# Mutations in a nanobody directed at lysozyme

The target is a lysozyme from an unclassified Methylobacterium.

Target sequence: MQTSRSGILFIACREALVLTAYADGPHPSIGFGSNNPKLKVGDKITAKAAFDLLKDDIAKRESVLNKALKVPVTQQVWDACMSLHFNTGSRYIWDVVKLINAGDIEGAANLFPECDRNLAGEQKTGLHKRRLLEQTMFRSGEYGALDPIPYWPGDPRTTRMQQYYVQEGDLDV

Starting nanobody, numbered sequentially along the chain: QVQLQESGGGLVQAGGSLRLSCAASGNIFSGFSMGWYRQAPGKEREFVAAIADGFPPQYADSVKGRFTISRDNAKNTVYLQMNSLKPEDTAVYYCASFVGRYWGQGTQVTVSS

A model of the two together, with the target as the first chain:
Amino acid sequence: MQTSRSGILFIACREALVLTAYADGPHPSIGFGSNNPKLKVGDKITAKAAFDLLKDDIAKRESVLNKALKVPVTQQVWDACMSLHFNTGSRYIWDVVKLINAGDIEGAANLFPECDRNLAGEQKTGLHKRRLLEQTMFRSGEYGALDPIPYWPGDPRTTRMQQYYVQEGDLDV
Amino acid sequence: QVQLQESGGGLVQAGGSLRLSCAASGNIFSGFSMGWYRQAPGKEREFVAAIADGFPPQYADSVKGRFTISRDNAKNTVYLQMNSLKPEDTAVYYCASFVGRYWGQGTQVTVSS
């Protein structure tokens, strides 16, 4: 199964866009949270290239999620699971998938608001809000606003947030 | 009332091995993931390994091939077998369970060169 166009845009809106590489842990980050060891602070990419990286990062996670799901799911359930997995890695997604595989769809939906802690164990209002949006998508297929995307010209700590309006062809192959 | 208690930390020479245990008391929900995290002095806590019933274990790239996570549900215990230890594995190791709501107190692992 693959993440829908709306699912990709949902993730893009929640991850936000950065077009100039900035210092972020052991390697610089760019785009929708992409990094690699060859990236240098100050390197620039186009929005189209950032979407290509996002699709590649999503595709890597699709292989893992396809192996983990043992029952058919709707597109909205898939997209919600993908957004959680993208944001949290392996911390919460297997707990959700286990309930899905057991046929407990409502139990799986009920877990989303609880998946709101950072690595220090602290609840974060921003994570909780994202989990509620993912829960709504999971239950009802309502994705909310998918355009514009929050956008930072460079380091989010030192630049002002702007808005990026999705262009025709941004998600083309 | 879930409580997590790590044990098995200590001082070991590079290339050596340790086995960490995380004993859970109280009612641990079946099917929820359990994991190991670590924090070196002056660094952020980082993911090490995770296990959930019915899924392949997951590992941080830095520990793949050297560390093995396992779970004994009858004992409510999760293990981390750490082989080929390196000085950069020096950290406090934390067990976590139940959607990351419960954390142990940590156990110190020190790897000398």

All structures and effects on binding described here are computed predictions, not laboratory measurements.

## Ser33→His and Gly100→Arg

Introducing Ser33→His and Gly100→Arg into the starting nanobody greatly decreases its predicted affinity. Originally, Ser33 in the binder's CDR1 loop hydrogen-bonds to target Asp95 through both backbone and side chain, while Gly100 in CDR3 grazes target Arg117. The candidate cannot be placed reliably on the target. Histidine may crowd Asp95, and the new arginine may repel Arg117, but the two effects cannot be separated. The starting sequence remains the working design.

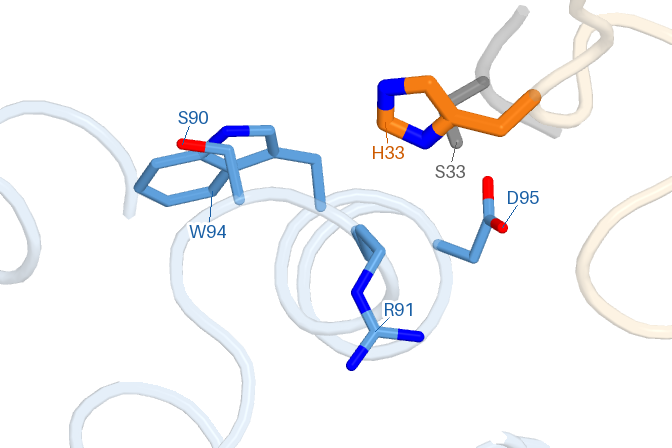
Ser33→His beside target Arg91, Trp94 and Asp95, with the old side chain gray, the new one orange and target residues blue. Dashes in these pictures mark polar contacts in a single prediction; only those that persist from model to model count as bonds in the text.

## Phe55→Asp

Grafting Phe55→Asp onto the working design loosens its modelled grip. Phe55, in CDR2, rests against target Ala68 and Trp94, and with aspartate there no dependable binding geometry emerges. A charged group probably pays a price for shedding water beside this nonpolar patch. The mutation is dropped.

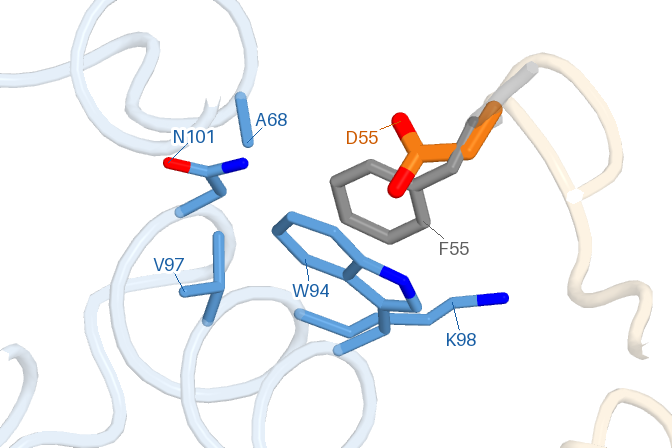
Phe55→Asp, overlaid on the earlier design's pose, near target Ala68, Trp94 and Lys98.

## Phe55→Ser

The Phe55→Ser candidate's predicted affinity seems about the same as that of the working design. Serine keeps the contact with target Trp94 and gives up the one with Ala68. The aromatic ring therefore appears dispensable, which suggests that aspartate suffers mainly from its charge. With nothing gained, Phe55 stays.

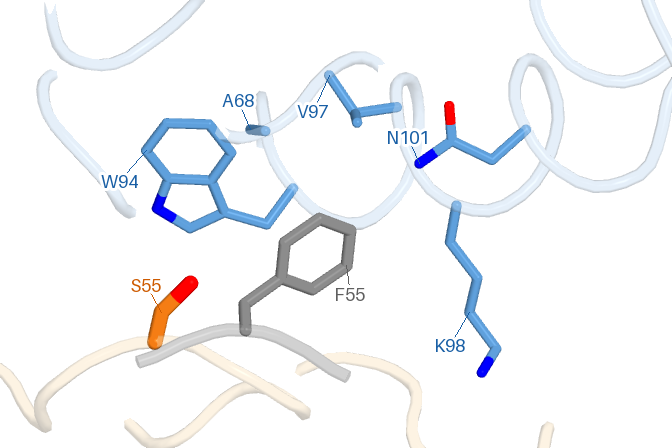
Phe55→Ser with target Ala68, Trp94 and Lys98.

## Ala50→Asp

With Ala50→Asp, the binder is predicted to bind about as strongly as the working design. Ala50, in CDR2, has no persistent partner, and aspartate only brushes target Arg91. Opposite charges come near each other without forming a salt bridge, which may explain the lack of benefit. Alanine is retained.

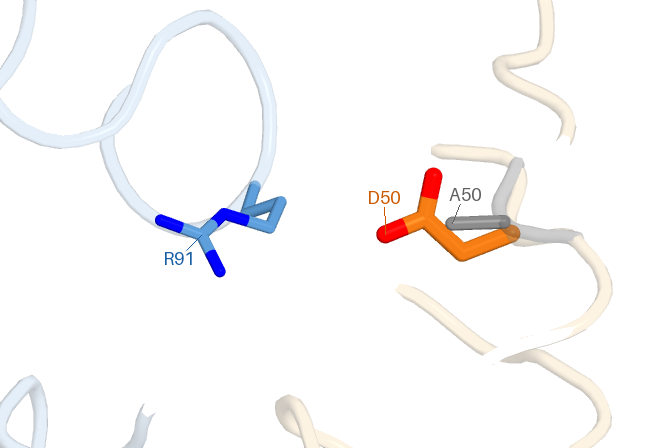
Ala50→Asp near target Arg91, with the old binder overlaid on the new pose.

## Ser33→Arg and Arg101→Leu

Following Ser33→Arg and Arg101→Leu, the modelled complex is far less stable. Arg101, in CDR3, normally forms a salt bridge with target Glu114 while lying close to the like charge of target Arg117. The candidate removes both this arginine and the hydroxyl that binds target Asp95, and its placement becomes uncertain. Either mutation could be responsible, and neither is kept.

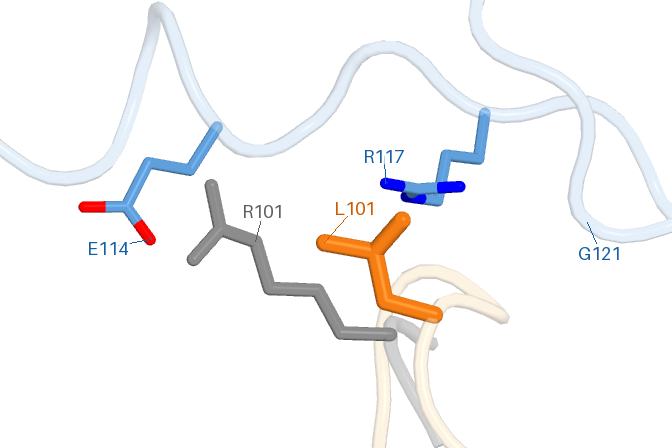
Arg101→Leu, superposed on the earlier design's pose, with target Glu114, Arg117 and Gly121.

## Phe32→Asn and Ser33→Arg

With Phe32→Asn and Ser33→Arg, affinity is expected to sink far below that of the working design. Phe32, in CDR1, lies against target Asp95 and Leu111, so both mutations disturb the same site, and no convincing complex results. Although arginine complements Asp95 in charge, it may be too long for the space serine occupies. Asparagine's share of the loss is unknown, and both are discarded.

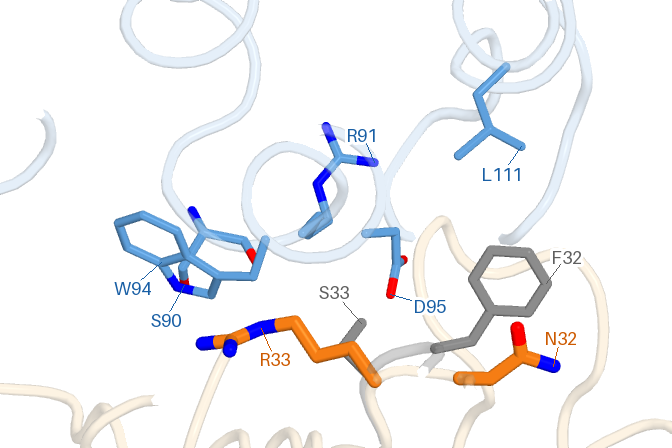
Phe32→Asn and Ser33→Arg, overlaid on the earlier design's pose, near target Trp94, Asp95 and Leu111.

## Ser33→Tyr and Phe55→Leu

Introducing Ser33→Tyr and Phe55→Leu sharply decreases predicted affinity. The original residues engage target Asp95 and the Ala68–Trp94 patch, respectively, whereas the new contacts cannot be assigned. Since binder position 55 tolerates even serine, suspicion falls on the bulky tyrosine, although leucine is not tested alone. The working design is unchanged.

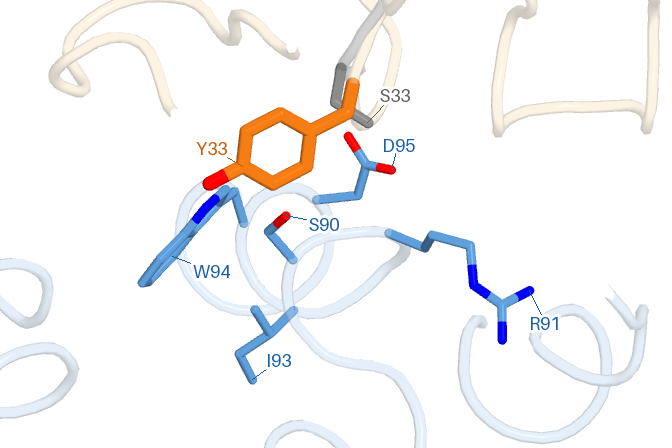
Ser33→Tyr, superposed on the earlier design's pose, among target Arg91, Trp94 and Asp95.

## Gln58→Arg and Gly100→Pro

Grafting Gln58→Arg and Gly100→Pro onto the working design greatly loosens its computed grip. Gln58, in CDR2, sits against target Ser90 and Trp94, and Gly100 lies at the edge of target Arg117. The candidate finds no well-defined position. Arginine might be repelled by nearby target Arg91, or proline might forbid a loop shape that glycine allows. Neither is carried forward.

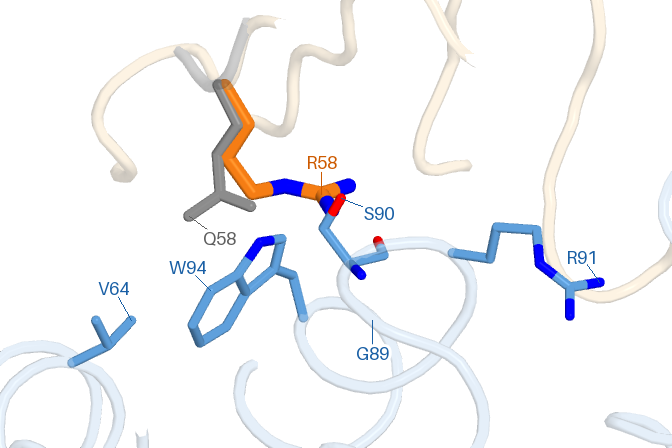
Gln58→Arg, overlaid on the earlier design's pose, beside target Ser90, Arg91 and Trp94.

## Phe32→Val and Arg101→Trp

The predicted affinity of the candidate with Phe32→Val and Arg101→Trp is lower than that of the working design. Valine shortens the side chain that meets target Asp95 and Leu111, and tryptophan cannot form the salt bridge to target Glu114. The resulting structure is too uncertain to show which matters more, and both are set aside.

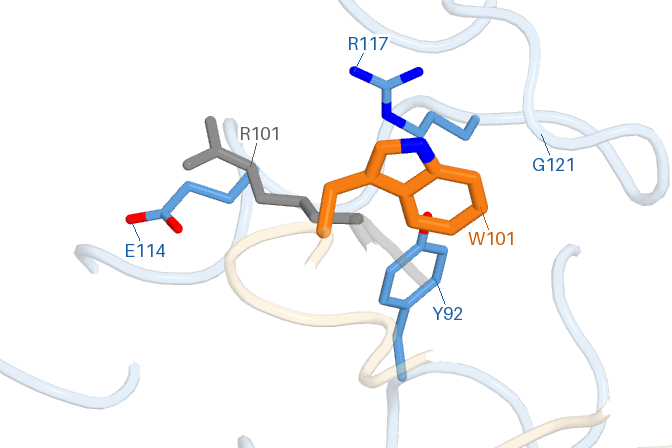
Arg101→Trp with target Tyr92, Glu114 and Arg117.

## Val99→Ser

With Val99→Ser, the binder is expected to bind about as strongly as the working design. Val99, in CDR3, makes only glancing contact with target Tyr92, Asp95, Leu111 and Glu114. Serine settles against Tyr92 and hydrogen-bonds to the backbone of target Arg91. That bond may merely repay the cost of taking the hydroxyl out of water. Serine is not adopted.

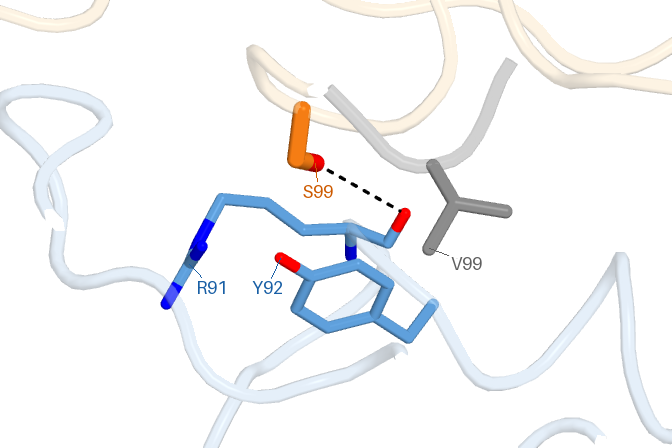
Val99→Ser beside target Arg91 and Tyr92, with the old binder superposed on the new pose.

## Ser33→Met

Following Ser33→Met, the predicted complex is far less stable. Methionine lacks the hydroxyl that bonds to target Asp95 and needs much more room, and the nanobody no longer docks in a credible way. This single mutation shows that a change at position 33 can suffice for a large loss, and it supports a similar reading of histidine, arginine and tyrosine. Methionine is rejected.

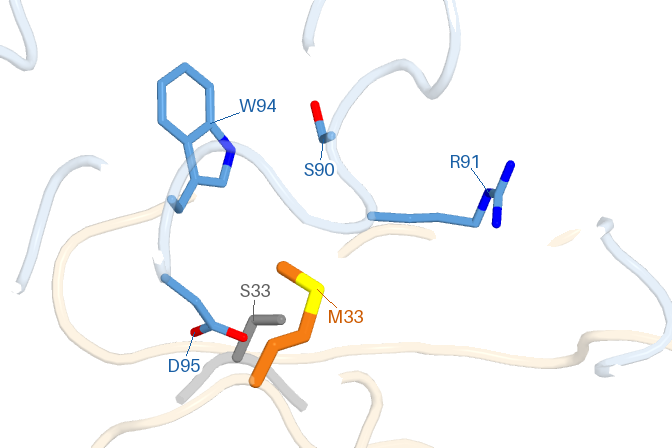
Ser33→Met with target Ser90, Arg91, Trp94 and Asp95.

## Gly31→Arg

With Gly31→Arg, predicted affinity rises far above that of the working design. Like the glycine it replaces in CDR1, arginine only skims target Asp95 and Lys98, and neighbouring binder residue Phe32 loses its packing against Asp95. These contacts do not explain the gain, though replacing a flexible glycine could favor a suitable loop conformation. This candidate becomes the working design.

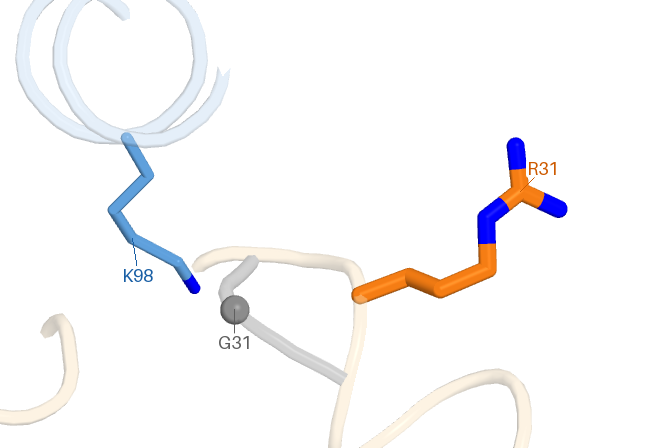
Gly31→Arg near target Lys98.

## Ser33→Thr and Arg101→Val

Introducing Ser33→Thr and Arg101→Val increases predicted affinity. Threonine preserves the backbone and side-chain hydrogen bonds to target Asp95 and adds packing against target Arg91. In the Arg31 background, binder Arg101 pairs with target Asp116 and presses against the like-charged target Arg117. Valine gives up the salt bridge but keeps the Arg117 contact, while framework Trp103 loses touch with target Gly121.

A snugger fit at position 33, relief of repulsion at position 101, or both could account for the improvement. Both mutations enter the working design.

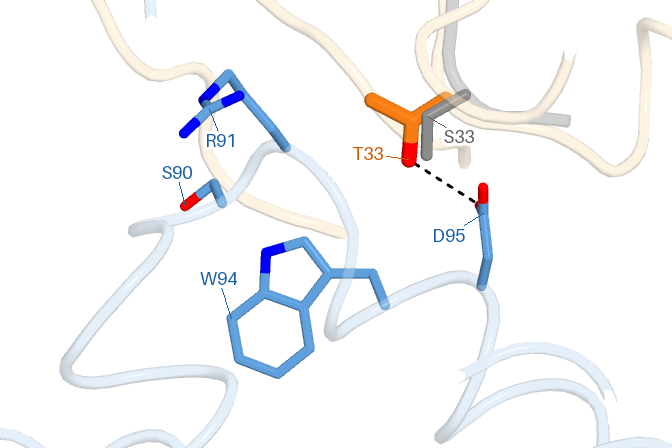
Ser33→Thr beside target Arg91, Trp94 and Asp95.

## Val99→Asn

Grafting Val99→Asn onto the working design leaves its modelled grip essentially unchanged. Valine by now lies against target Tyr92 and Glu114. Asparagine exchanges this packing for a backbone hydrogen bond to target Arg117, and binder Phe98 parts from Tyr92. The gains and losses plausibly cancel, and the mutation is not kept.

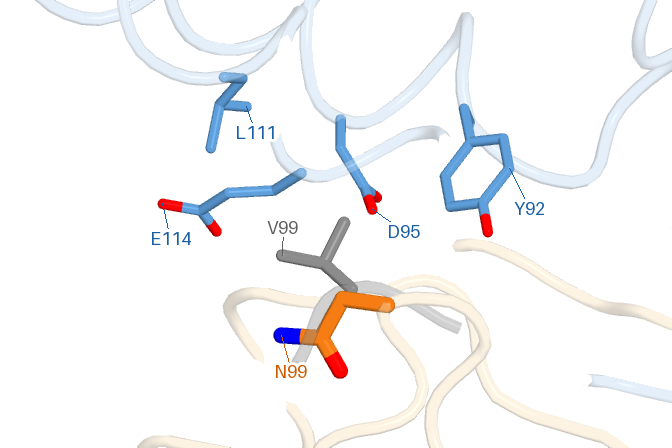
Val99→Asn among target Tyr92, Asp95, Leu111 and Glu114.

## Thr33→Ile and Val101→Asn

Compared with the working design, the candidate with Thr33→Ile and Val101→Asn has lower predicted affinity. Isoleucine packs broadly against target Arg91, Tyr92, Trp94 and Asp95 and keeps the backbone hydrogen bond to Asp95, but loses the side-chain bond. Asparagine stays against target Arg117 and adds a hydrogen bond to it. Elsewhere, binder Trp103 regains target Gly121, and binder Phe55 loses a contact with target Lys98.

Extra packing seemingly cannot replace the hydroxyl at position 33, although asparagine may also contribute to the loss. Thr33 and Val101 remain.

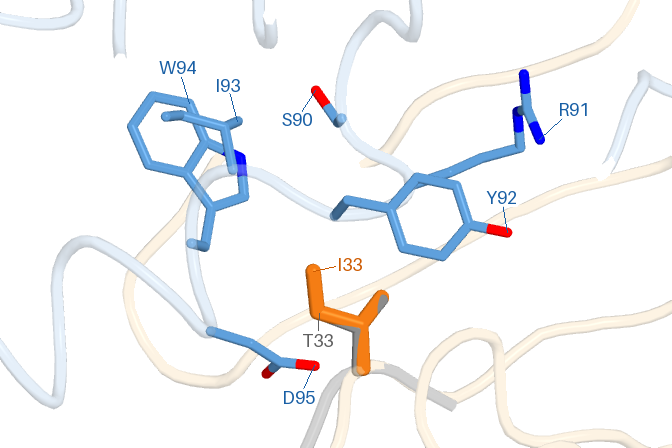
Thr33→Ile with target Arg91, Tyr92, Trp94 and Asp95.

## Val99→Leu

With Val99→Leu, the binder is predicted to bind more strongly than the working design. Leucine retains valine's contacts with target Tyr92 and Glu114 and extends to Asp95, Leu111 and Cys115. Whereas polar serine and asparagine only rearrange the interactions here, a longer nonpolar side chain appears to fill space that valine leaves open. The mutation is kept.

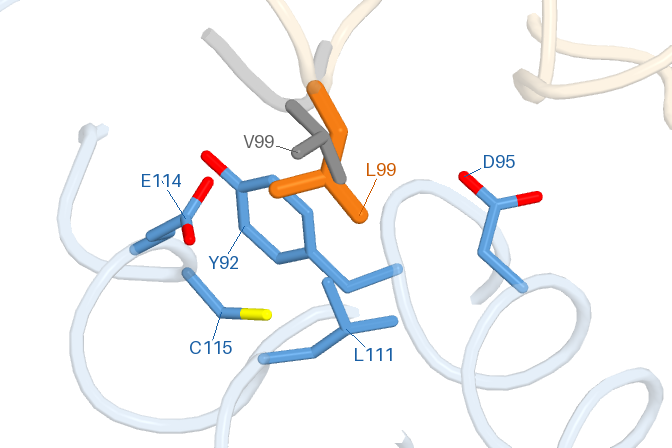
Val99→Leu among target Tyr92, Asp95, Leu111, Glu114 and Cys115.

## Gly31→Arg, Ser33→Thr, Val99→Leu and Arg101→Val together

The best design overall carries these four mutations and is predicted to bind far better than the starting nanobody, with a confidently modelled interface.

Final sequence: QVQLQESGGGLVQAGGSLRLSCAASGNIFSRFTMGWYRQAPGKEREFVAAIADGFPPQYADSVKGRFTISRDNAKNTVYLQMNSLKPEDTAVYYCASFLGVYWGQGTQVTVSS

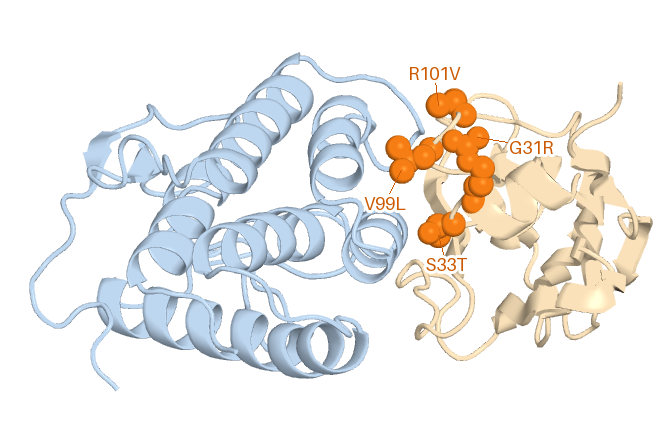
The whole final complex, with the target pale blue, the binder pale orange and side chains that differ from the start as orange spheres.

The predictions favor a small hydroxyl-bearing residue at binder position 33, able to hydrogen-bond to target Asp95, and leucine at 99 to fill the site lined by target Tyr92, Leu111 and Cys115. They strongly favor arginine over glycine at 31, for reasons the contacts leave unclear. Alongside Thr33, they favor a compact, uncharged valine at 101 against target Arg117.

The rest of the modelled interface comes from unchanged residues. Binder Ala52 and Phe55 cover target Trp94, with serine also tolerated at 55. Binder Gln58 hydrogen-bonds to the backbone of target Ser90, and binder Phe98 meets target Arg91 and Tyr92. Framework residues Tyr37, Glu44, Arg45 and Phe47 line the target loop from Leu119 to Gly121, although no mutation tests their importance.

Above all, the predictions disfavor long or bulky side chains at binder position 33, followed by aspartate at 55. Replacing Phe32, Gln58 or Gly100 also warrants caution, although that evidence comes only from paired mutations.